Side-chain replacements in a nanobody designed against ribonuclease VapC

The target was ribonuclease VapC from Actinomycetes, with the sequence: MRLHDVNVLIYAHRPESQGHEAYRQLIADDISSEQSYAVSDVVINGFLRIATDRRIYRTPTPLSLALAFAEQMRHQPTAVTVAPGPRHWSIVTRLCHEIGATGRDFPDVFLAALAIEHGCEFVTADKGFKRFRGLKVAEV

The starting binder, a nanobody numbered sequentially along its chain, was: QVQLVESGGGLVQAEGSLRLSCLVSGDLLFAIYLGWYRQAPGKQREFVARIYFDGSTDYADSVRGRFTISKDNSKKTLYLQMGSLQPEDTAVYYCRLELVKAYWGQGTQVTVSS

All structures and effects on binding described here were predicted by computation, and none was measured.

The V100→I variant of the binder was predicted to gain a great deal of affinity. In CDR3, V100 had packed against target I31, F69, Q72 and M73 and formed a backbone hydrogen bond to Q72. Isoleucine kept these contacts, reached target I27 and A28, and added a backbone hydrogen bond to R24. Its extra carbon probably filled this largely hydrophobic, helical site more completely, outweighing a new approach between the like charges of binder E98 and target E21. This variant became the parent.

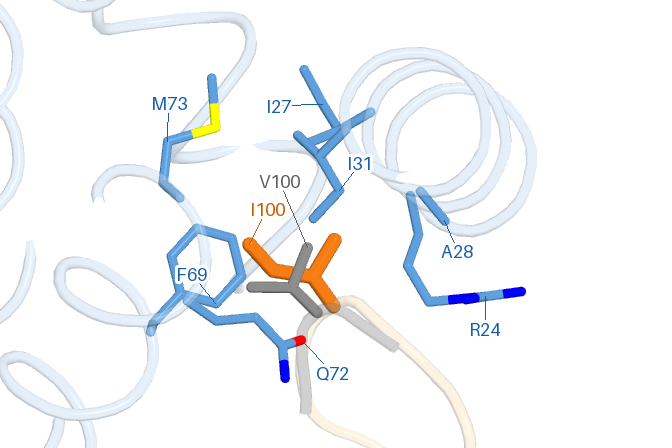
V100→I among target R24, I27, A28, I31, F69, Q72 and M73, with the old side chain in gray, the new in orange and target residues in blue. These views use one predicted model apiece and draw its polar contacts as dashes; the text goes by what most predictions agree on, which may be fewer bonds.

For binding to the target, L28→I was predicted to be detrimental. Neither side chain at this CDR1 position made a lasting contact with the target, so the contacts did not explain the loss. The parent retained L28.

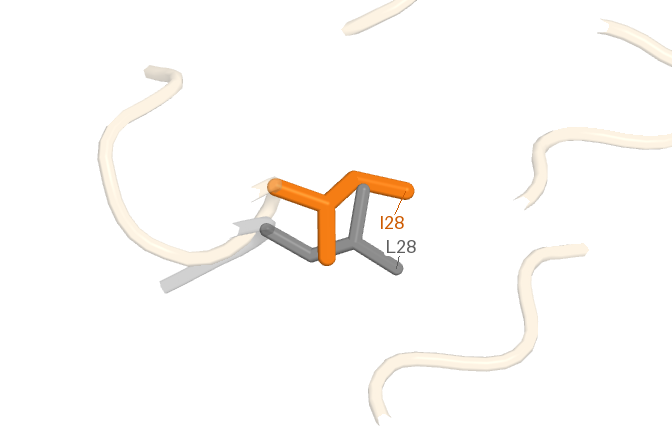
L28→I, with no target residue near enough to be drawn.

Together, F53→W and E98→Q appeared beneficial to predicted binding. In CDR2, F53 had rested on target P62 and L65, and the larger tryptophan also covered the loop residues R14, P15 and T59. In CDR3, glutamine still lay against target R24, giving up the glutamate's salt bridge to it but removing the like charge near E21. Binder L99 lost its packing with target F69, as did binder K101 with target Q72. Broader aromatic contact or reduced repulsion could have accounted for the gain, but neither replacement was tested alone. Both passed into the new parent.

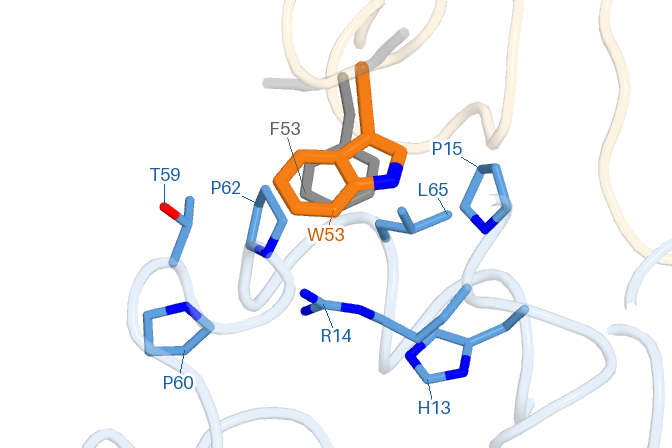
F53→W beside target R14, P15, T59, P62 and L65.

The I32→Y variant lost affinity in the prediction. In the parent, I32 of CDR1 lay against target H13, P15, H20 and F69, whereas tyrosine kept only H13 and P15. Binder D27, L28 and Y33 found new contacts, while F30, Y52 and W53 lost packing with target S64, P15 and R14, respectively. This rearrangement suggested that the long ring fitted poorly where isoleucine had sat, and it was not kept.

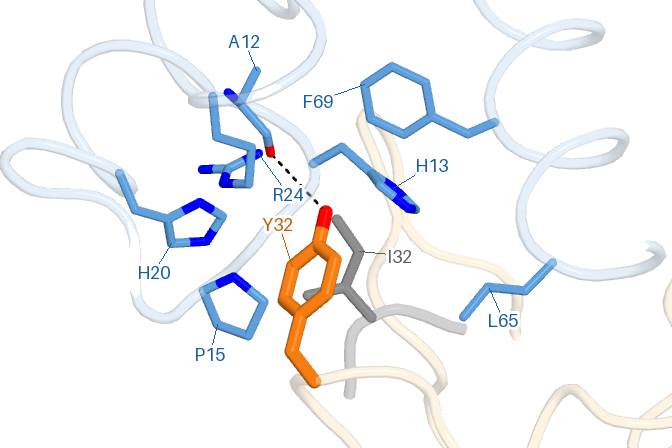
I32→Y with target H13, P15, H20 and F69.

For binding to VapC, D27→T was computed to be detrimental. The CDR1 aspartate had only grazed target S64, and threonine made no persistent contact. So small a difference offered little explanation, and the parent was unchanged.

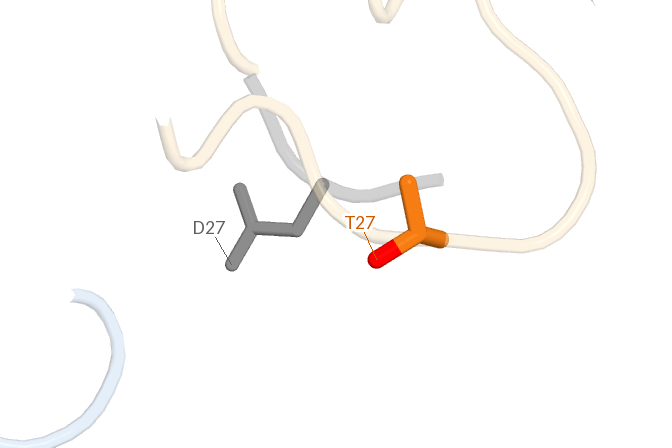
D27→T, with the parent laid onto the variant's pose and no target residue close enough to show.

I100→F appeared detrimental to modelled binding. Phenylalanine preserved the backbone hydrogen bonds to target R24 and Q72 and the contacts with I27 and F69, but exchanged packing against A28, I31, Q72 and M73 for L9, A12 and H13. Binder D27, L28 and L99 gained contacts, while F30, Y52 and W53 lost some. The ring was evidently accommodated in a different part of the site, perhaps at a cost to the fit of the other loops. Isoleucine was retained.

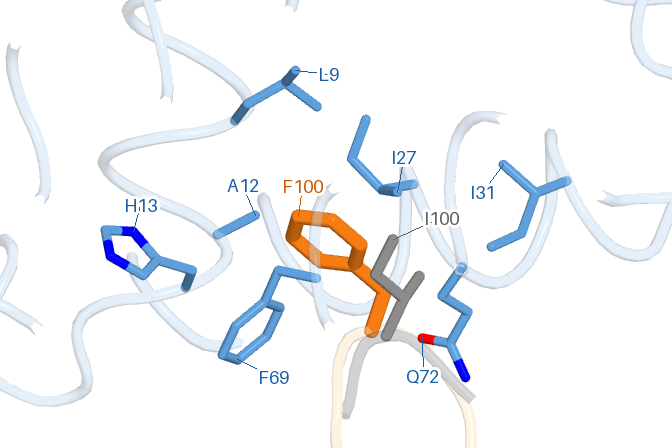
I100→F among target L9, A12, H13, I27, I31, F69 and Q72.

The L99→P variant was predicted to lose much of its affinity. L99 in CDR3 had packed against target A68 and Q72, and with proline the binder could not be placed reliably. Proline restricts the backbone and lacks an amide hydrogen, so it may have distorted the stretch that presented binder I100 and K101 for hydrogen bonding. The replacement was discarded.

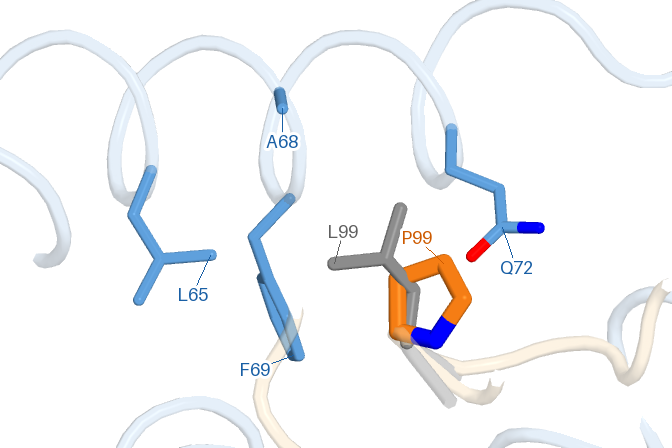
L99→P near target L65, A68, F69 and Q72.

For binding to the target, W53→M with K101→S was predicted to be strongly detrimental. Tryptophan had spanned target R14, P15, T59, P62 and L65, of which methionine touched only R14. In CDR3, serine kept the lysine's backbone hydrogen bond to target Q72 but lost its packing against I31 and its hydrogen bond to Q76. Both smaller side chains thus covered less of the target, although their shares of the loss could not be separated. Neither was carried forward.

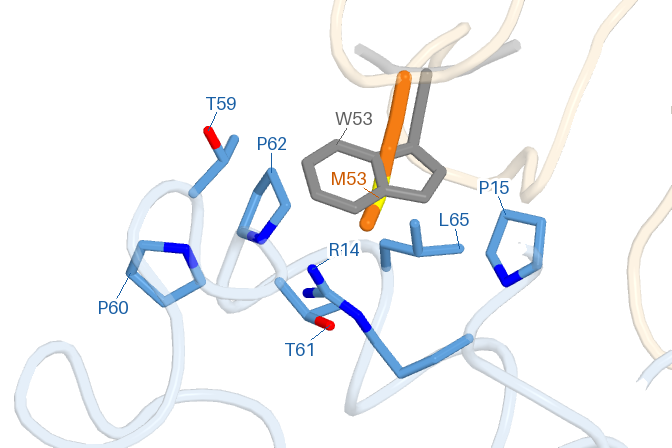
W53→M beside target R14, P15, T59, P62 and L65.

The pair L29→P and I32→L appeared highly detrimental to computed binding. In CDR1, proline removed the backbone hydrogen bond from L29 to target S64, as might follow from its constrained backbone. Leucine at position 32 kept target P15 but lost H13, H20 and F69, despite being the same size as isoleucine. Either its different branching or a loop reshaped by proline could have been responsible. Renewed contact between binder L99 and target F69 did not compensate, and the parent stood.

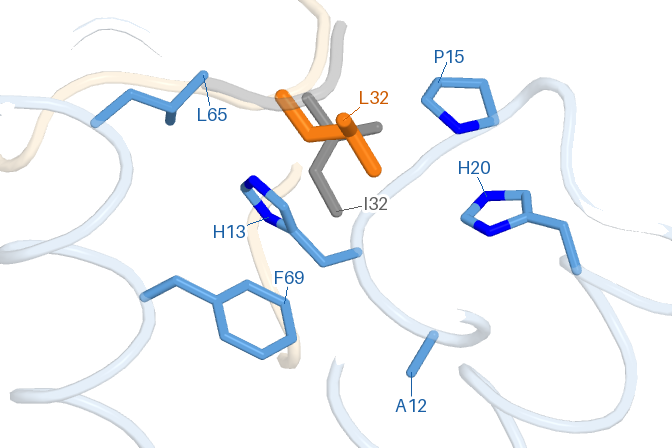
I32→L with target H13, P15, H20 and F69.

The L99→V variant lost predicted affinity. Valine remained against target Q72 and picked up F69, but no longer touched A68. The longer leucine seemed better able to lie along this target helix, and it stayed in the parent.

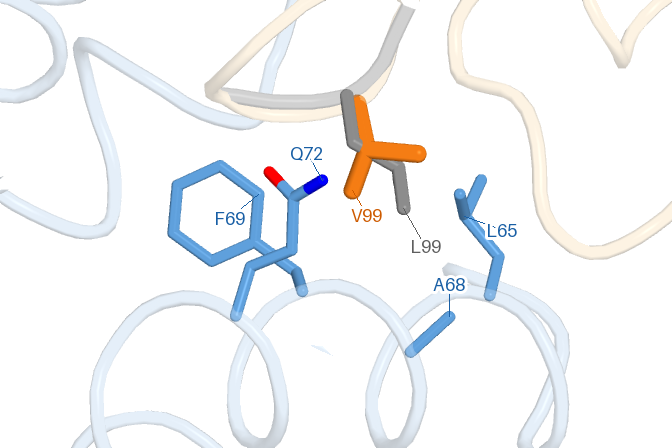
L99→V near target L65, A68, F69 and Q72.

For binding to VapC, L29→M with I100→H was computed to be severely detrimental. No dependable binding geometry emerged, leaving nothing to compare with the parent's backbone bond from L29 to target S64 or its packing around I100. A polar imidazole would plausibly suit target I31, F69 and M73 less well than isoleucine, but the methionine may also have contributed. Both replacements were dropped.

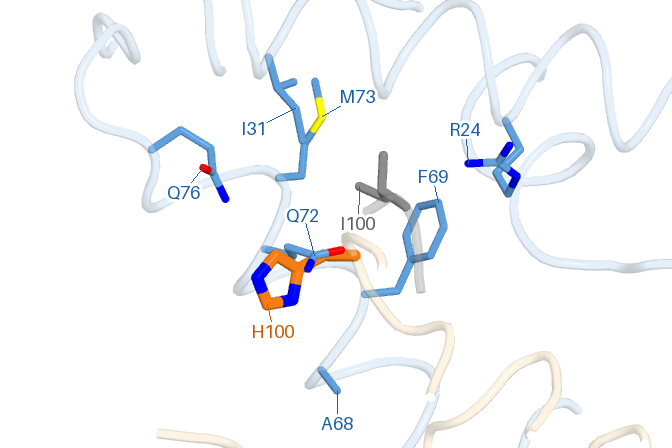
I100→H, with the variant laid onto the parent's pose, near target R24, I31, F69, Q72 and M73.

Y52→R combined with K101→H appeared highly detrimental to predicted binding. In the parent, Y52 of CDR2 rested on target P15, and K101 engaged target I31, Q72 and Q76. The variant's position on the target was too uncertain for contacts to be assigned. Arginine may have forfeited a favourable pairing of aromatic ring and proline, and histidine may have lacked lysine's reach, but neither effect was isolated. The parent was kept.

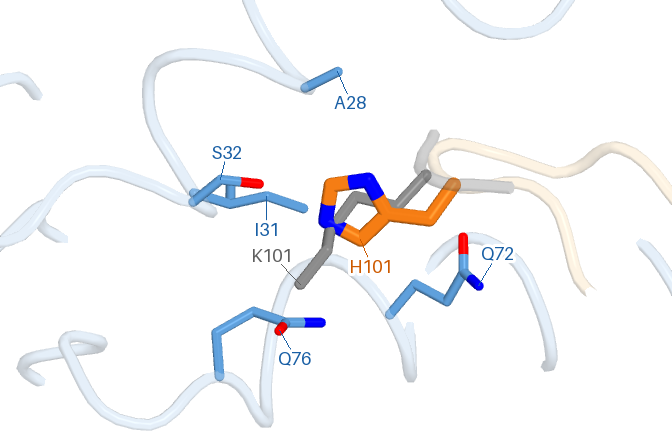
K101→H beside target A28, I31, S32, Q72 and Q76.

The D27→Y variant was predicted to lose affinity. Like threonine before it, tyrosine gave up the aspartate's marginal contact with target S64 and established no other. The two results suggested a preference for aspartate, which was retained, though the contacts did not reveal why.

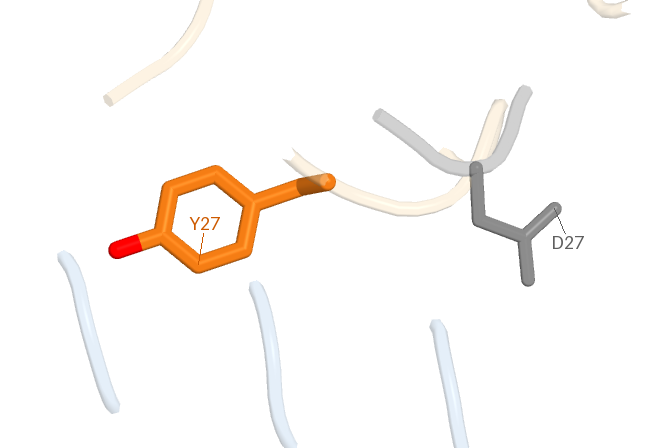
D27→Y, with the parent laid onto the variant's pose and no target residue within drawing distance.

For binding to the target, F30→H was modelled as detrimental. F30 in CDR1 had packed against target S64 and A68. Histidine touched S64 and L65 and formed a hydrogen bond to S64, but left A68. The new bond, which would have had to compete with water, was probably worth less than the nonpolar contact it displaced. Histidine was not adopted.

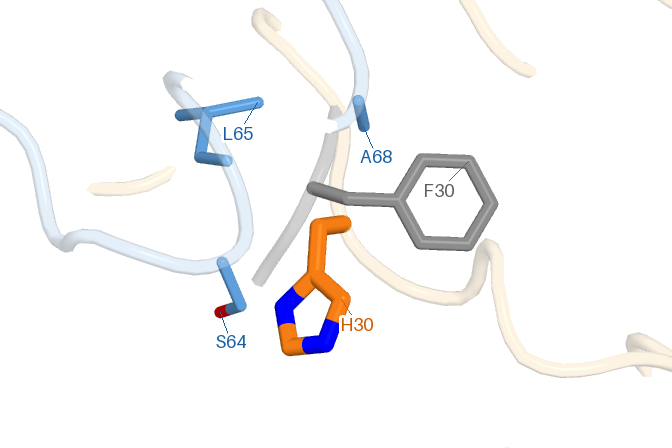
F30→H next to target S64, L65 and A68.

L29→Y together with I100→K appeared strongly detrimental to computed binding. The parent had held target S64 through the backbone of L29 and the hydrophobic site through I100, whereas the variant yielded no trustworthy complex. Burying a charge among target I27, I31, F69 and M73 would be expected to be costly, although an accompanying replacement at position 29 again prevented a firm attribution. The variant was set aside.

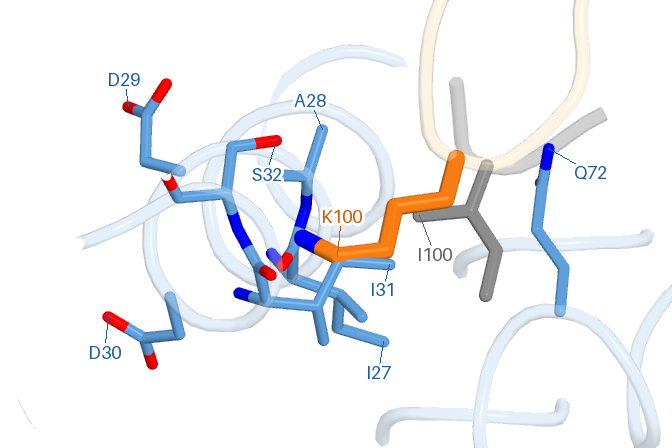
I100→K, with the variant laid onto the parent's pose, near target I27, A28, D29, D30, I31, S32 and Q72.

The Y103→T variant lost affinity in the model. Y103 in CDR3 had formed a hydrogen bond to target Q72, which threonine, though also bearing a hydroxyl, was presumably too short to reach. Binder L99 and K101 regained packing with target F69 and Q72, respectively, without offsetting the loss. Tyrosine remained.

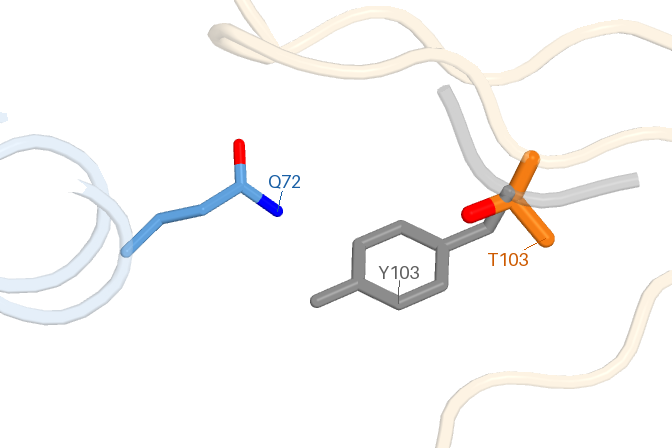
Y103→T with target Q72.

For binding to VapC, F30→I was predicted to be beneficial. Isoleucine touched target S64 and A68, just as phenylalanine had, and the differences lay elsewhere. Binder D27 gained a hydrogen bond to target S64, binder L29 formed a backbone-to-backbone hydrogen bond with target L65, and binder L99 recovered target F69. The more compact side chain may have let CDR1 settle against the helix while preserving the nonpolar contact with A68 that histidine had lost. This variant became the parent.

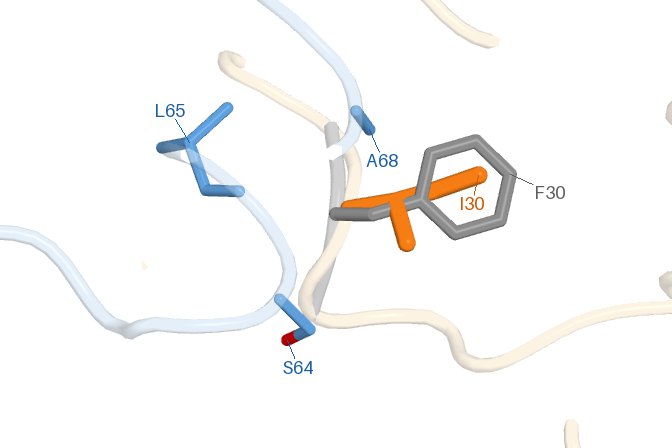
F30→I next to target S64, L65 and A68.

I100→F, repeated on this new parent, appeared highly detrimental to predicted binding. The ring again turned to target L9, A12 and H13 at the expense of packing against A28, I31, Q72 and M73. Binder K101 and Y103 gained packing with target A28 and Q72, respectively, but binder Y52 left target P15, and the new backbone bond between binder L29 and target L65 disappeared. Losing that bond may have been why the penalty was larger than before. The parent kept I100.

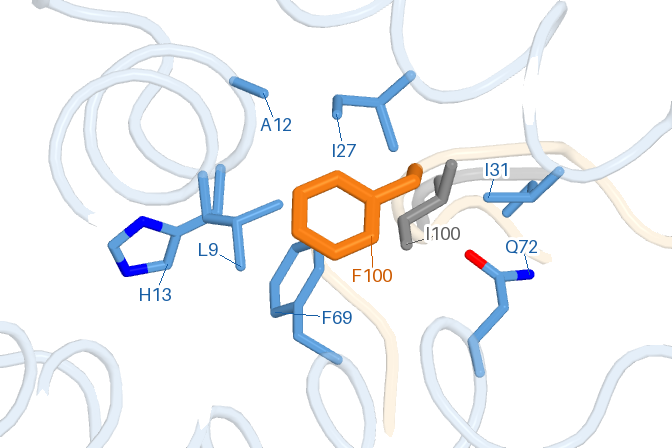
I100→F with target L9, A12, H13, I27, I31, F69 and Q72.

The best design overall carried F30→I, F53→W, E98→Q and V100→I. It was predicted to bind far better than the starting nanobody, with an interface modelled at moderate confidence.

Its sequence was: QVQLVESGGGLVQAEGSLRLSCLVSGDLLIAIYLGWYRQAPGKQREFVARIYWDGSTDYADSVRGRFTISKDNSKKTLYLQMGSLQPEDTAVYYCRLQLIKAYWGQGTQVTVSS

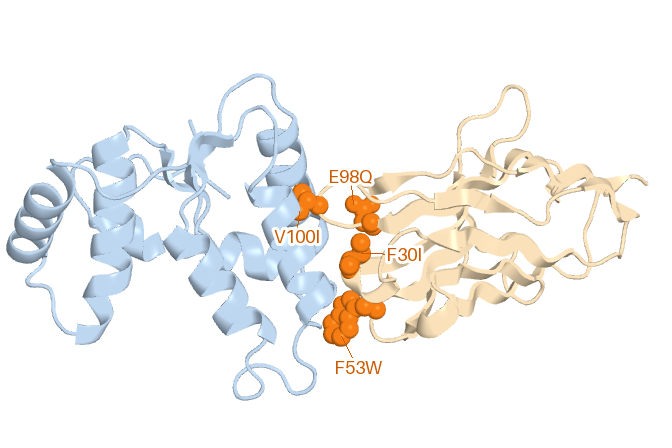
The whole final complex, with the target in pale blue, the binder in pale orange and side chains that differ from the start as orange spheres.

Taken together, the predictions favoured a binder anchored by CDR3 on the target's helices. Binder position 100 did best with isoleucine, which reached target I27, A28, I31, F69, Q72 and M73, whereas valine covered less and phenylalanine sat differently. Around it, leucine at 99 and tyrosine at 103 were preferred to the shorter residues tried. These two, like binder I100 and K101, engaged target Q72, and the long lysine also reached target I31 and Q76.

In CDR1, the predictions favoured a compact nonpolar residue at 30, accompanied by hydrogen bonds from binder D27 and the L29 backbone to the target helix at S64 and L65. They also favoured isoleucine at 32, against target H13, P15 and F69. In CDR2, the aromatic Y52 and W53 covered the target's proline-containing loops, although tryptophan improved predicted binding only in a joint test with a neutral glutamine at 98. The models argued against bulky rings at binder positions 32 and 100 and against proline at 99. On the weaker evidence of paired replacements, they also disfavoured proline at 29, polar or charged residues at 100, and shorter side chains at 53 and 101. Even binder positions 27 and 28, which had little or no target contact when tested, were best left unchanged.